Side-chain swaps in a minibinder against SecB

The target is the protein-export chaperone SecB from Gammaproteobacteria.

Target sequence: MNIQIKGSVLDFFKLEKSNWVDESLSDDKCNGELSFGFTPEFYDDSKAYDIVFNMKFNHREGIEFTMMYRAQFITDDVITDEFKESPFVFVNSPAIAYPFLRAYVSNVLLMSGYEPMMLPTINFQKLYKDKQAKDKMSSNTL

Starting binder: MSMEEKVKEAEAELEVEVEKAVERLKARGDLRLAKRYAGMMRRVKRYVELLLNFPDFDDYEAQSFIAAMQLFKQMAKNQ

Co-folded model of the target and the binder:
């Protein structure tokens, strides 16, 4: 099975003045905690799927950053139910798309007159292994 | 030429034009805009530091940043 990113679409994006205040005892302002996740989306199309990233944080310069970023993928073979739960979807796909998302976030902040923020390194392989471990512990079906 | 060298070259070219623009803006009394260009240059330098120290940065992360720097360079030249 071969996968290829074919494009991306920005589903939602917002920069908005925030009332959020860094309540730490530090004199230096910090970005708020990053809320980050992704969801695969499959369609009736037998060889296409998306990885939808969702993220939010409060930027240290007093704005709230919210984004929904859709990475579009194609396969060379028909998508099966097994593929939908595979590392191709939960590891390779988000890893391929992630540098595009990081670049977009940093450049949008820079071009909007705010200090850039680099999205952190994510170990998608570890996230997948952790998800599998939790699903196995919770499952009553064998 | 490596992608790191391309980023550094674009940064250096931008800095030259920003310095010229800041001097022209100060000379005509536009101190607020001069400060904005100096601030933009500081943010560019910060992003260069973040990007080049980031492990295994991707070429298209650097290429998109170079494109933004080229836009800023043209804006600085127009001052």
């Amino acid at each position: 099975m071969n996968i290829q990113i074919k494009g991306s679409v920005l589903d939602f994006f917002k920069l908005e003045k925030s009332n959020w205040v860094d309540e730490s005892l530090s004199d230096d302002k910090c970005n708020g905690e990053l809320s980050f996740g992704f969801t695969p989306e499959f369609y009736d199309d037998s060889k296409a799927y998306d990885i939808v990233f969702n993220m939010k944080f409060n930027h240290r310069e007093g704005i709230e950053f919210t984004m929904m970023y859709r990475a579009q993928f194609i396969t060379d073979d028909v998508i099966t139910d097994e593929f939908k739960e595979s590392p191709f979807v939960f590891v390779n796909s988000p890893a391929i798309a992630y540098p595009f998302l990081r670049a977009y976030v940093s450049n949008v902040l820079l071009m909007s007159g705010y200090e850039p923020m680099m999205l952190p390194t994510i170990n998608f392989q570890k996230l997948y292994k952790d998800k599998q471990a939790k699903d196995k512990m919770s499952s009553n079906t064998l | 030429m490596s992608m790191e060298e391309k980023v550094k070259e674009a940064e250096a070219e931008l800095e030259v034009e920003v310095e010229k623009a800041v001097e022209r803006l100060k000379a005509r009394g536009d101190l607020r805009l001069a400060k904005r260009y100096a601030g933009m240059m500081r943010r560019v330098k910060r992003y260069v530091e973040l990007l080049l120290n980031f492990p295994d940065f991707d070429d298209y992360e650097a290429q998109s940043f170079i494109a933004a720097m080229q836009l800023f360079k043209q804006m600085a030249k127009n001052q």

All structures and effects on binding here are computed predictions, not measurements.

Q: What does Y60W do in the binder's third helix?

A: The mutant ranks better and becomes the running best. Tryptophan rests against the target's Phe100, as tyrosine did, perhaps covering more of it. Elsewhere, binder Arg46 gains a hydrogen bond to the backbone of target Asp28.

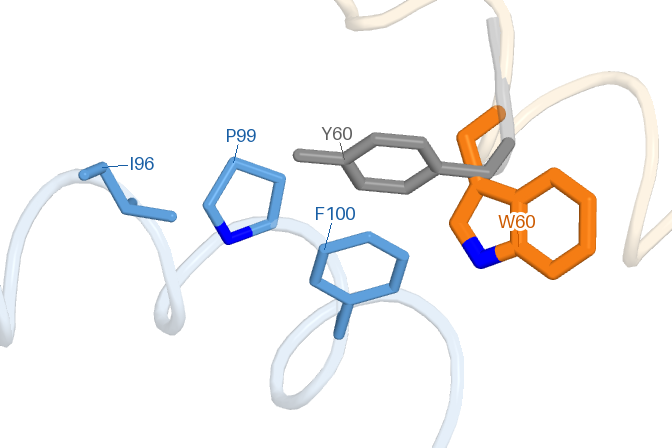
Y60W beside target Ile96, Pro99 and Phe100, with the old side chain gray, the new one orange and target residues blue. In every panel, a dashed line is a polar contact in that particular model; a bond that most other predictions lack is treated as absent in the text.

Q: How does R46K fare in the second helix?

A: Predicted binding is reduced, so Arg46 stays. Lysine still touches target Glu115 but loses arginine's salt bridge to it and the hydrogen bond to Asp28. Arginine's longer reach and branched tip may matter beyond its charge.

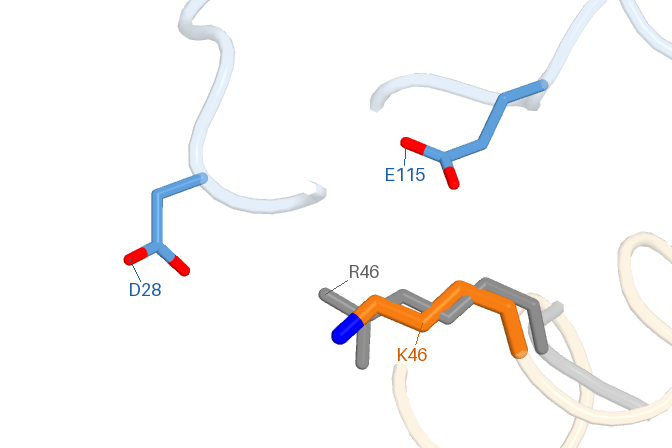
R46K with target Asp28 and Glu115.

Q: What about E61F, in the third helix?

A: It ranks far worse and is dropped. The binder's glutamate lay against target Pro99 and Ala103 and formed a salt bridge with Arg102. The mutant cannot be placed reliably, so blaming the lost charge pair is an inference.

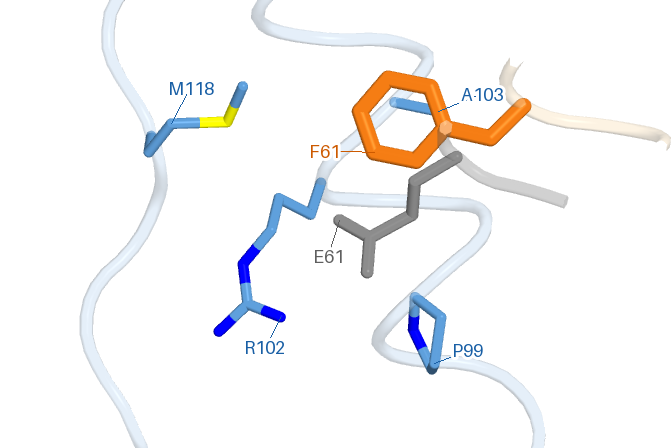
E61F near target Pro99, Arg102 and Ala103.

Q: Further along that helix, what comes of A68L?

A: Predicted binding is greatly improved, and the swap is kept. Alanine reached only target Met111, whereas leucine also meets Asn107 and Leu110. Fuller coverage of this largely nonpolar patch apparently outweighs losses elsewhere, including binder Arg46's salt bridge.

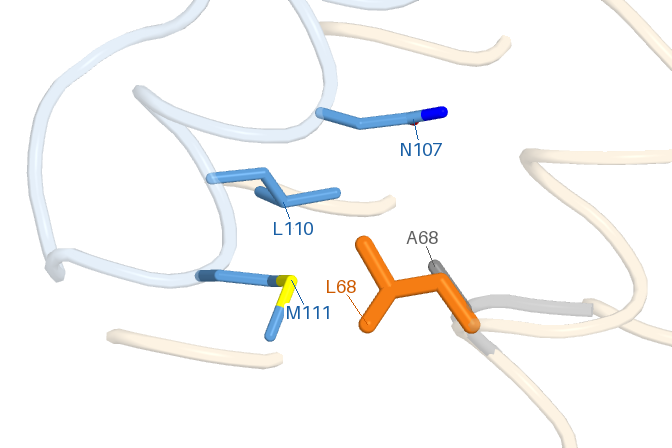
A68L with target Asn107, Leu110 and Met111.

Q: What happens when the loop swaps F57Y and D58T are combined with W60Y?

A: This mutant ranks better, and all three carry forward. Binder residue 57 has no steady target contact in either form, Thr58 touches target Pro99 as aspartate did, and the restored Tyr60 keeps tryptophan's contacts with target Phe100 and Ala103. The contacts do not explain the gain, and no single swap can be credited.

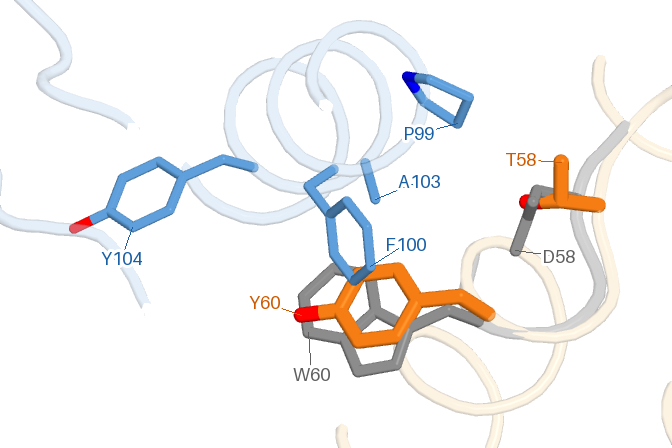
W60Y and D58T near target Pro99, Phe100 and Ala103.

Q: How does F54I affect the same loop?

A: It ranks worse, so Phe54 remains. Isoleucine keeps the ring's contacts with target Arg102 and Met118 but misses Thr121. Binder Tyr47 and Asp56 gain polar interactions, however, leaving the cause unclear.

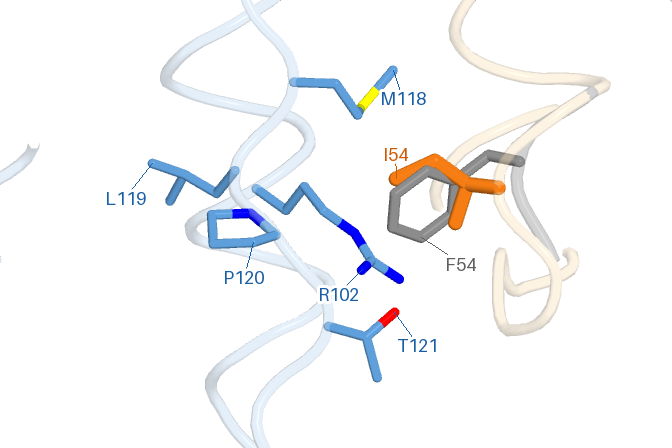
F54I with target Arg102, Met118 and Thr121.

Q: What follows from F65E in the third helix?

A: Predicted binding is sharply reduced, and the swap is discarded. Phenylalanine sat against target Leu110, while glutamate only grazes Leu110 and Asn107. Binder Leu50 and Leu51 also lose touch with target Met118. A charge probably suits this greasy spot poorly.

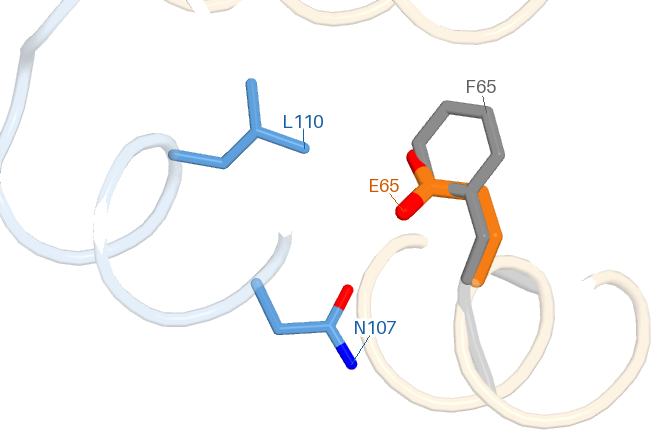
F65E beside target Asn107 and Leu110.

Q: And F72Y, later in that helix?

A: Predicted binding is essentially unchanged, and the running best keeps Phe72. Either ring leans on target Leu110, and the added hydroxyl finds no new partner on the target.

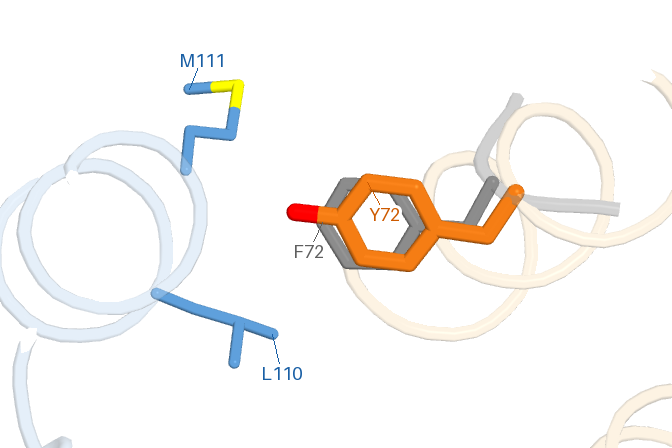
F72Y with target Leu110 and Met111.

Q: What is the effect of L51F in the second helix?

A: The mutant ranks worse and is set aside. Both side chains contact target Met118. The bulkier, stiffer ring may fit less comfortably, though the contacts show no difference.

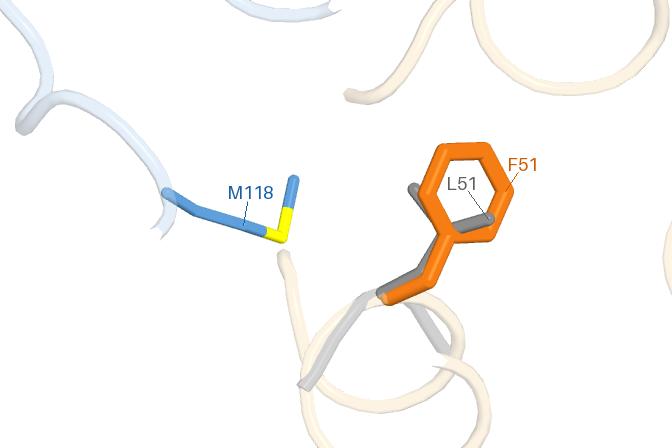
L51F beside target Met118.

Q: How do Y60Q, E61L and S64N fare together in the third helix?

A: They rank far worse, and none is kept. The original residues supplied packing on target Phe100, the salt bridge to Arg102 and a hydrogen bond to Asn107, respectively. The mutant has no dependable modelled position, and the swaps' effects cannot be separated, although losing the glutamate echoes E61F.

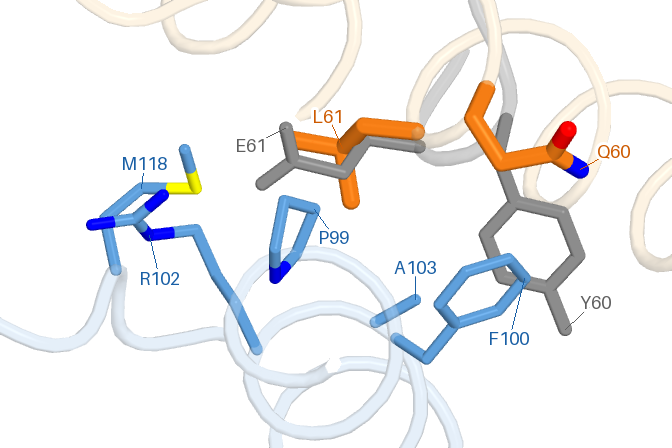
E61L and Y60Q near target Pro99, Phe100, Arg102 and Ala103.

Q: Back in the loop, what does F54A do?

A: It ranks about level with the running best and is not adopted. Alanine touches target Met118 but gives up Arg102 and Thr121. Binder Asp56 now hydrogen-bonds to both and forms a salt bridge with Arg102, which may compensate. Since isoleucine ranks worse here, size alone does not govern this position.

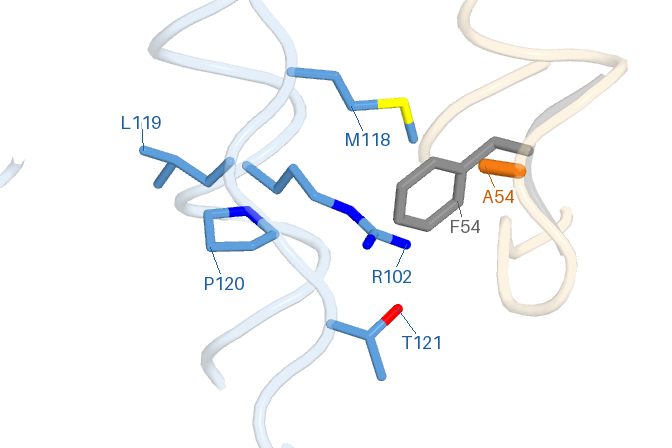
F54A with target Arg102, Met118 and Thr121.

Q: What happens with E61N in the third helix?

A: Predicted binding is greatly reduced, so the binder retains Glu61. Asparagine touches target Ala103 but loses Pro99 and the salt bridge to Arg102, and binder Arg46 loses contacts too. With both a polar and an aromatic replacement faring badly, glutamate's charge and reach seem to be what count.

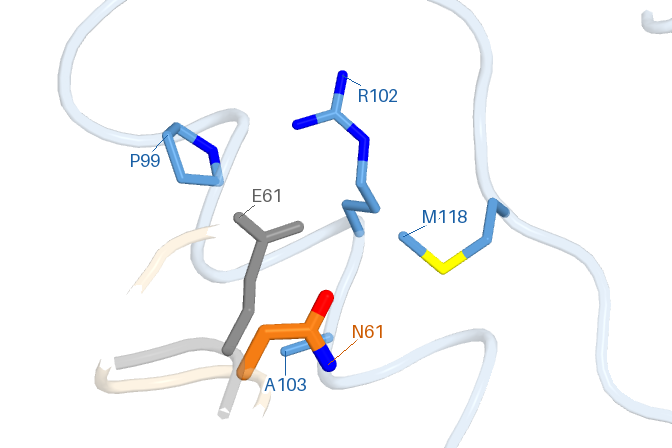
E61N near target Pro99, Arg102 and Ala103.

Q: What about E23K, in the first helix?

A: The ranking holds about steady, and Glu23 stays. Neither side chain makes lasting contact with the target, which probably explains why reversing the charge matters so little.

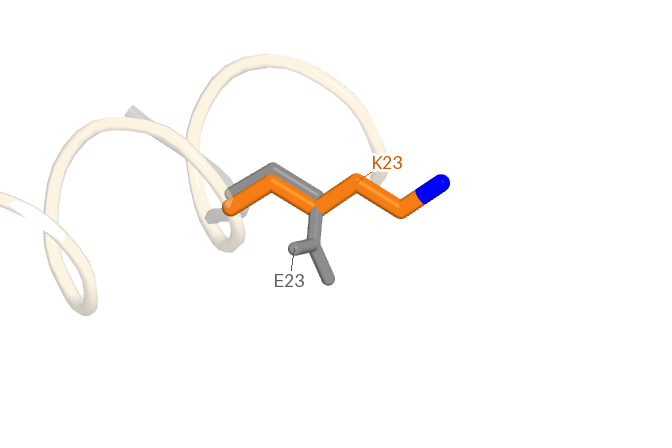
E23K, with no target residue close enough to draw.

Q: What comes of R43M, Y60M and L68S, spread over the second and third helices?

A: The mutant ranks far worse and is dropped. In the running best, Arg43 lies along the target loop from Gly113 to Pro116, Tyr60 meets target Phe100 and Ala103, and Leu68 covers the patch around target Leu110. No trustworthy arrangement emerges for the mutant. Small, polar serine plausibly undoes the benefit of leucine, but any of the swaps could contribute.

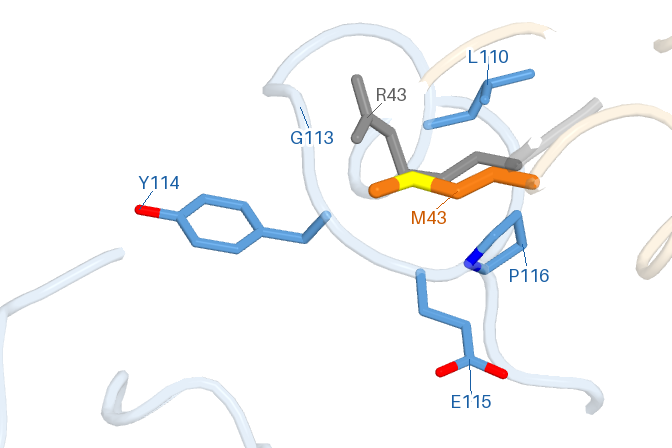
R43M with target Gly113, Tyr114, Glu115 and Pro116.

Q: How does L51V fare in the second helix?

A: It ranks far worse, leaving Leu51 in place. The shorter valine only brushes target Met118, and binder Phe54 loses target Thr121, although binder Asp56 and Tyr57 pick up contacts. Taken with L51F, this suggests that leucine's particular length and shape suit the site.

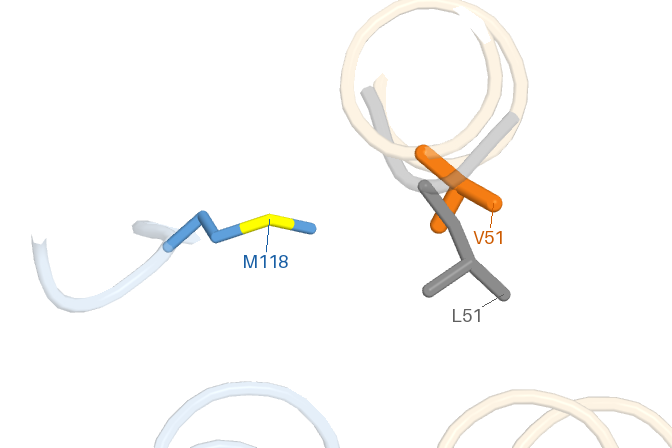
L51V beside target Met118.

Q: One turn earlier, what does Y47Q do?

A: Predicted binding is about unchanged, and Tyr47 is retained. Tyrosine touches target Ser106, Pro116 and Met118, while glutamine keeps Pro116 and trades the others for Leu110. The exchange may roughly balance out.

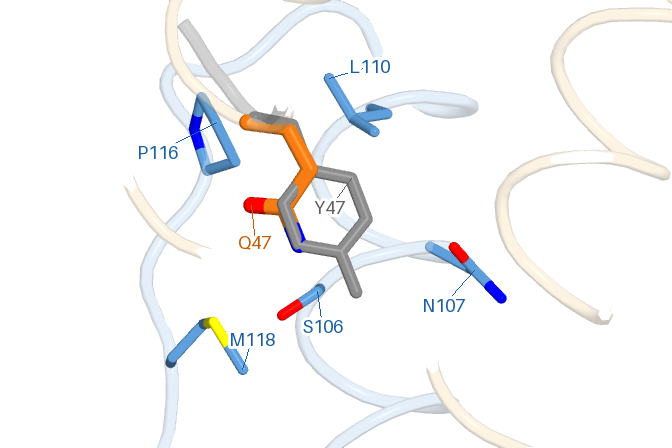
Y47Q among target Ser106, Leu110, Pro116 and Met118.

Q: What results from combining R43Y, Y47N and F54Q?

A: Predicted binding is strongly reduced, and the running best stands. The replaced residues, in the second helix and the following loop, covered much of the target stretch from Gly113 to Thr121. The mutant's placement is too uncertain to read contacts from. Positions 47 and 54 each tolerate a different single swap, which casts some suspicion on R43Y, but no mutant isolates it.

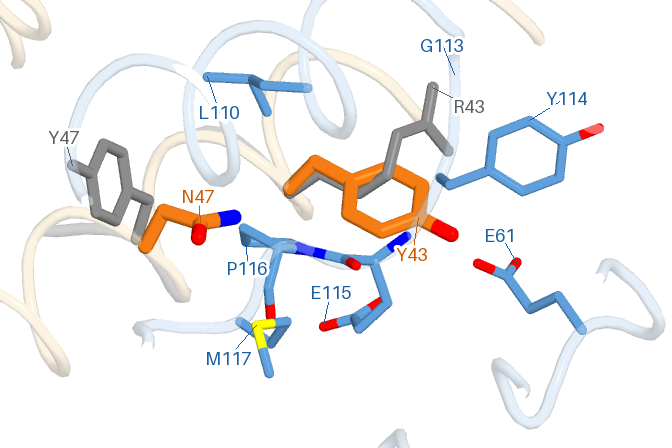
R43Y and Y47N, laid onto the earlier design's pose, near target Glu61, Leu110 and Gly113 through Met117.

The best design overall carries F57Y, D58T and A68L. It ranks far better than the start, and its interface is predicted with confidence.

Final binder: MSMEEKVKEAEAELEVEVEKAVERLKARGDLRLAKRYAGMMRRVKRYVELLLNFPDYTDYEAQSFIALMQLFKQMAKNQ

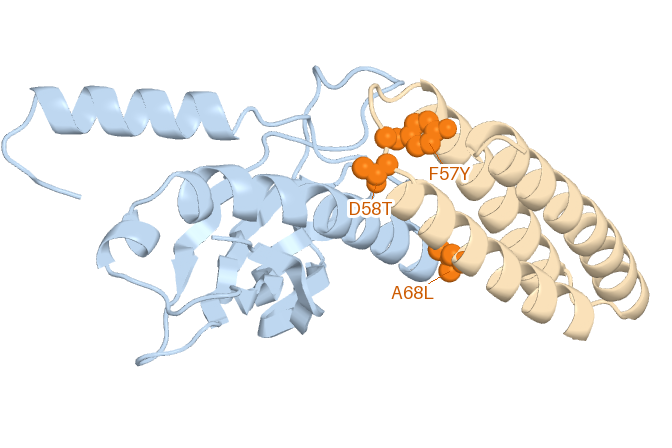
The final complex, with the target pale blue, the binder pale orange and side chains that differ from the start as orange spheres.

Against SecB, the predictions favor close nonpolar packing alongside a well-placed charge pair. On the binder, that means leucine at 68 and phenylalanine at 65 over the patch around target Leu110, leucine at 51 against target Met118, and glutamate at 61 facing target Arg102. Arginine is preferred to lysine at binder position 46, where it reaches the backbone of target Asp28. An aromatic ring at binder position 60 covers target Phe100 in every running best. Binder Arg43, along the target loop, and Ser64, hydrogen-bonded to target Asn107, also seem worth keeping, though they are changed only in combinations.

The predictions leave more freedom at binder positions 23, 47 and 72, and at 54, which accepts alanine more readily than isoleucine. They disfavor removing the negative charge at 61, introducing one at 65, using a small side chain at 68, and exchanging Leu51 for either a shorter or a bulkier residue.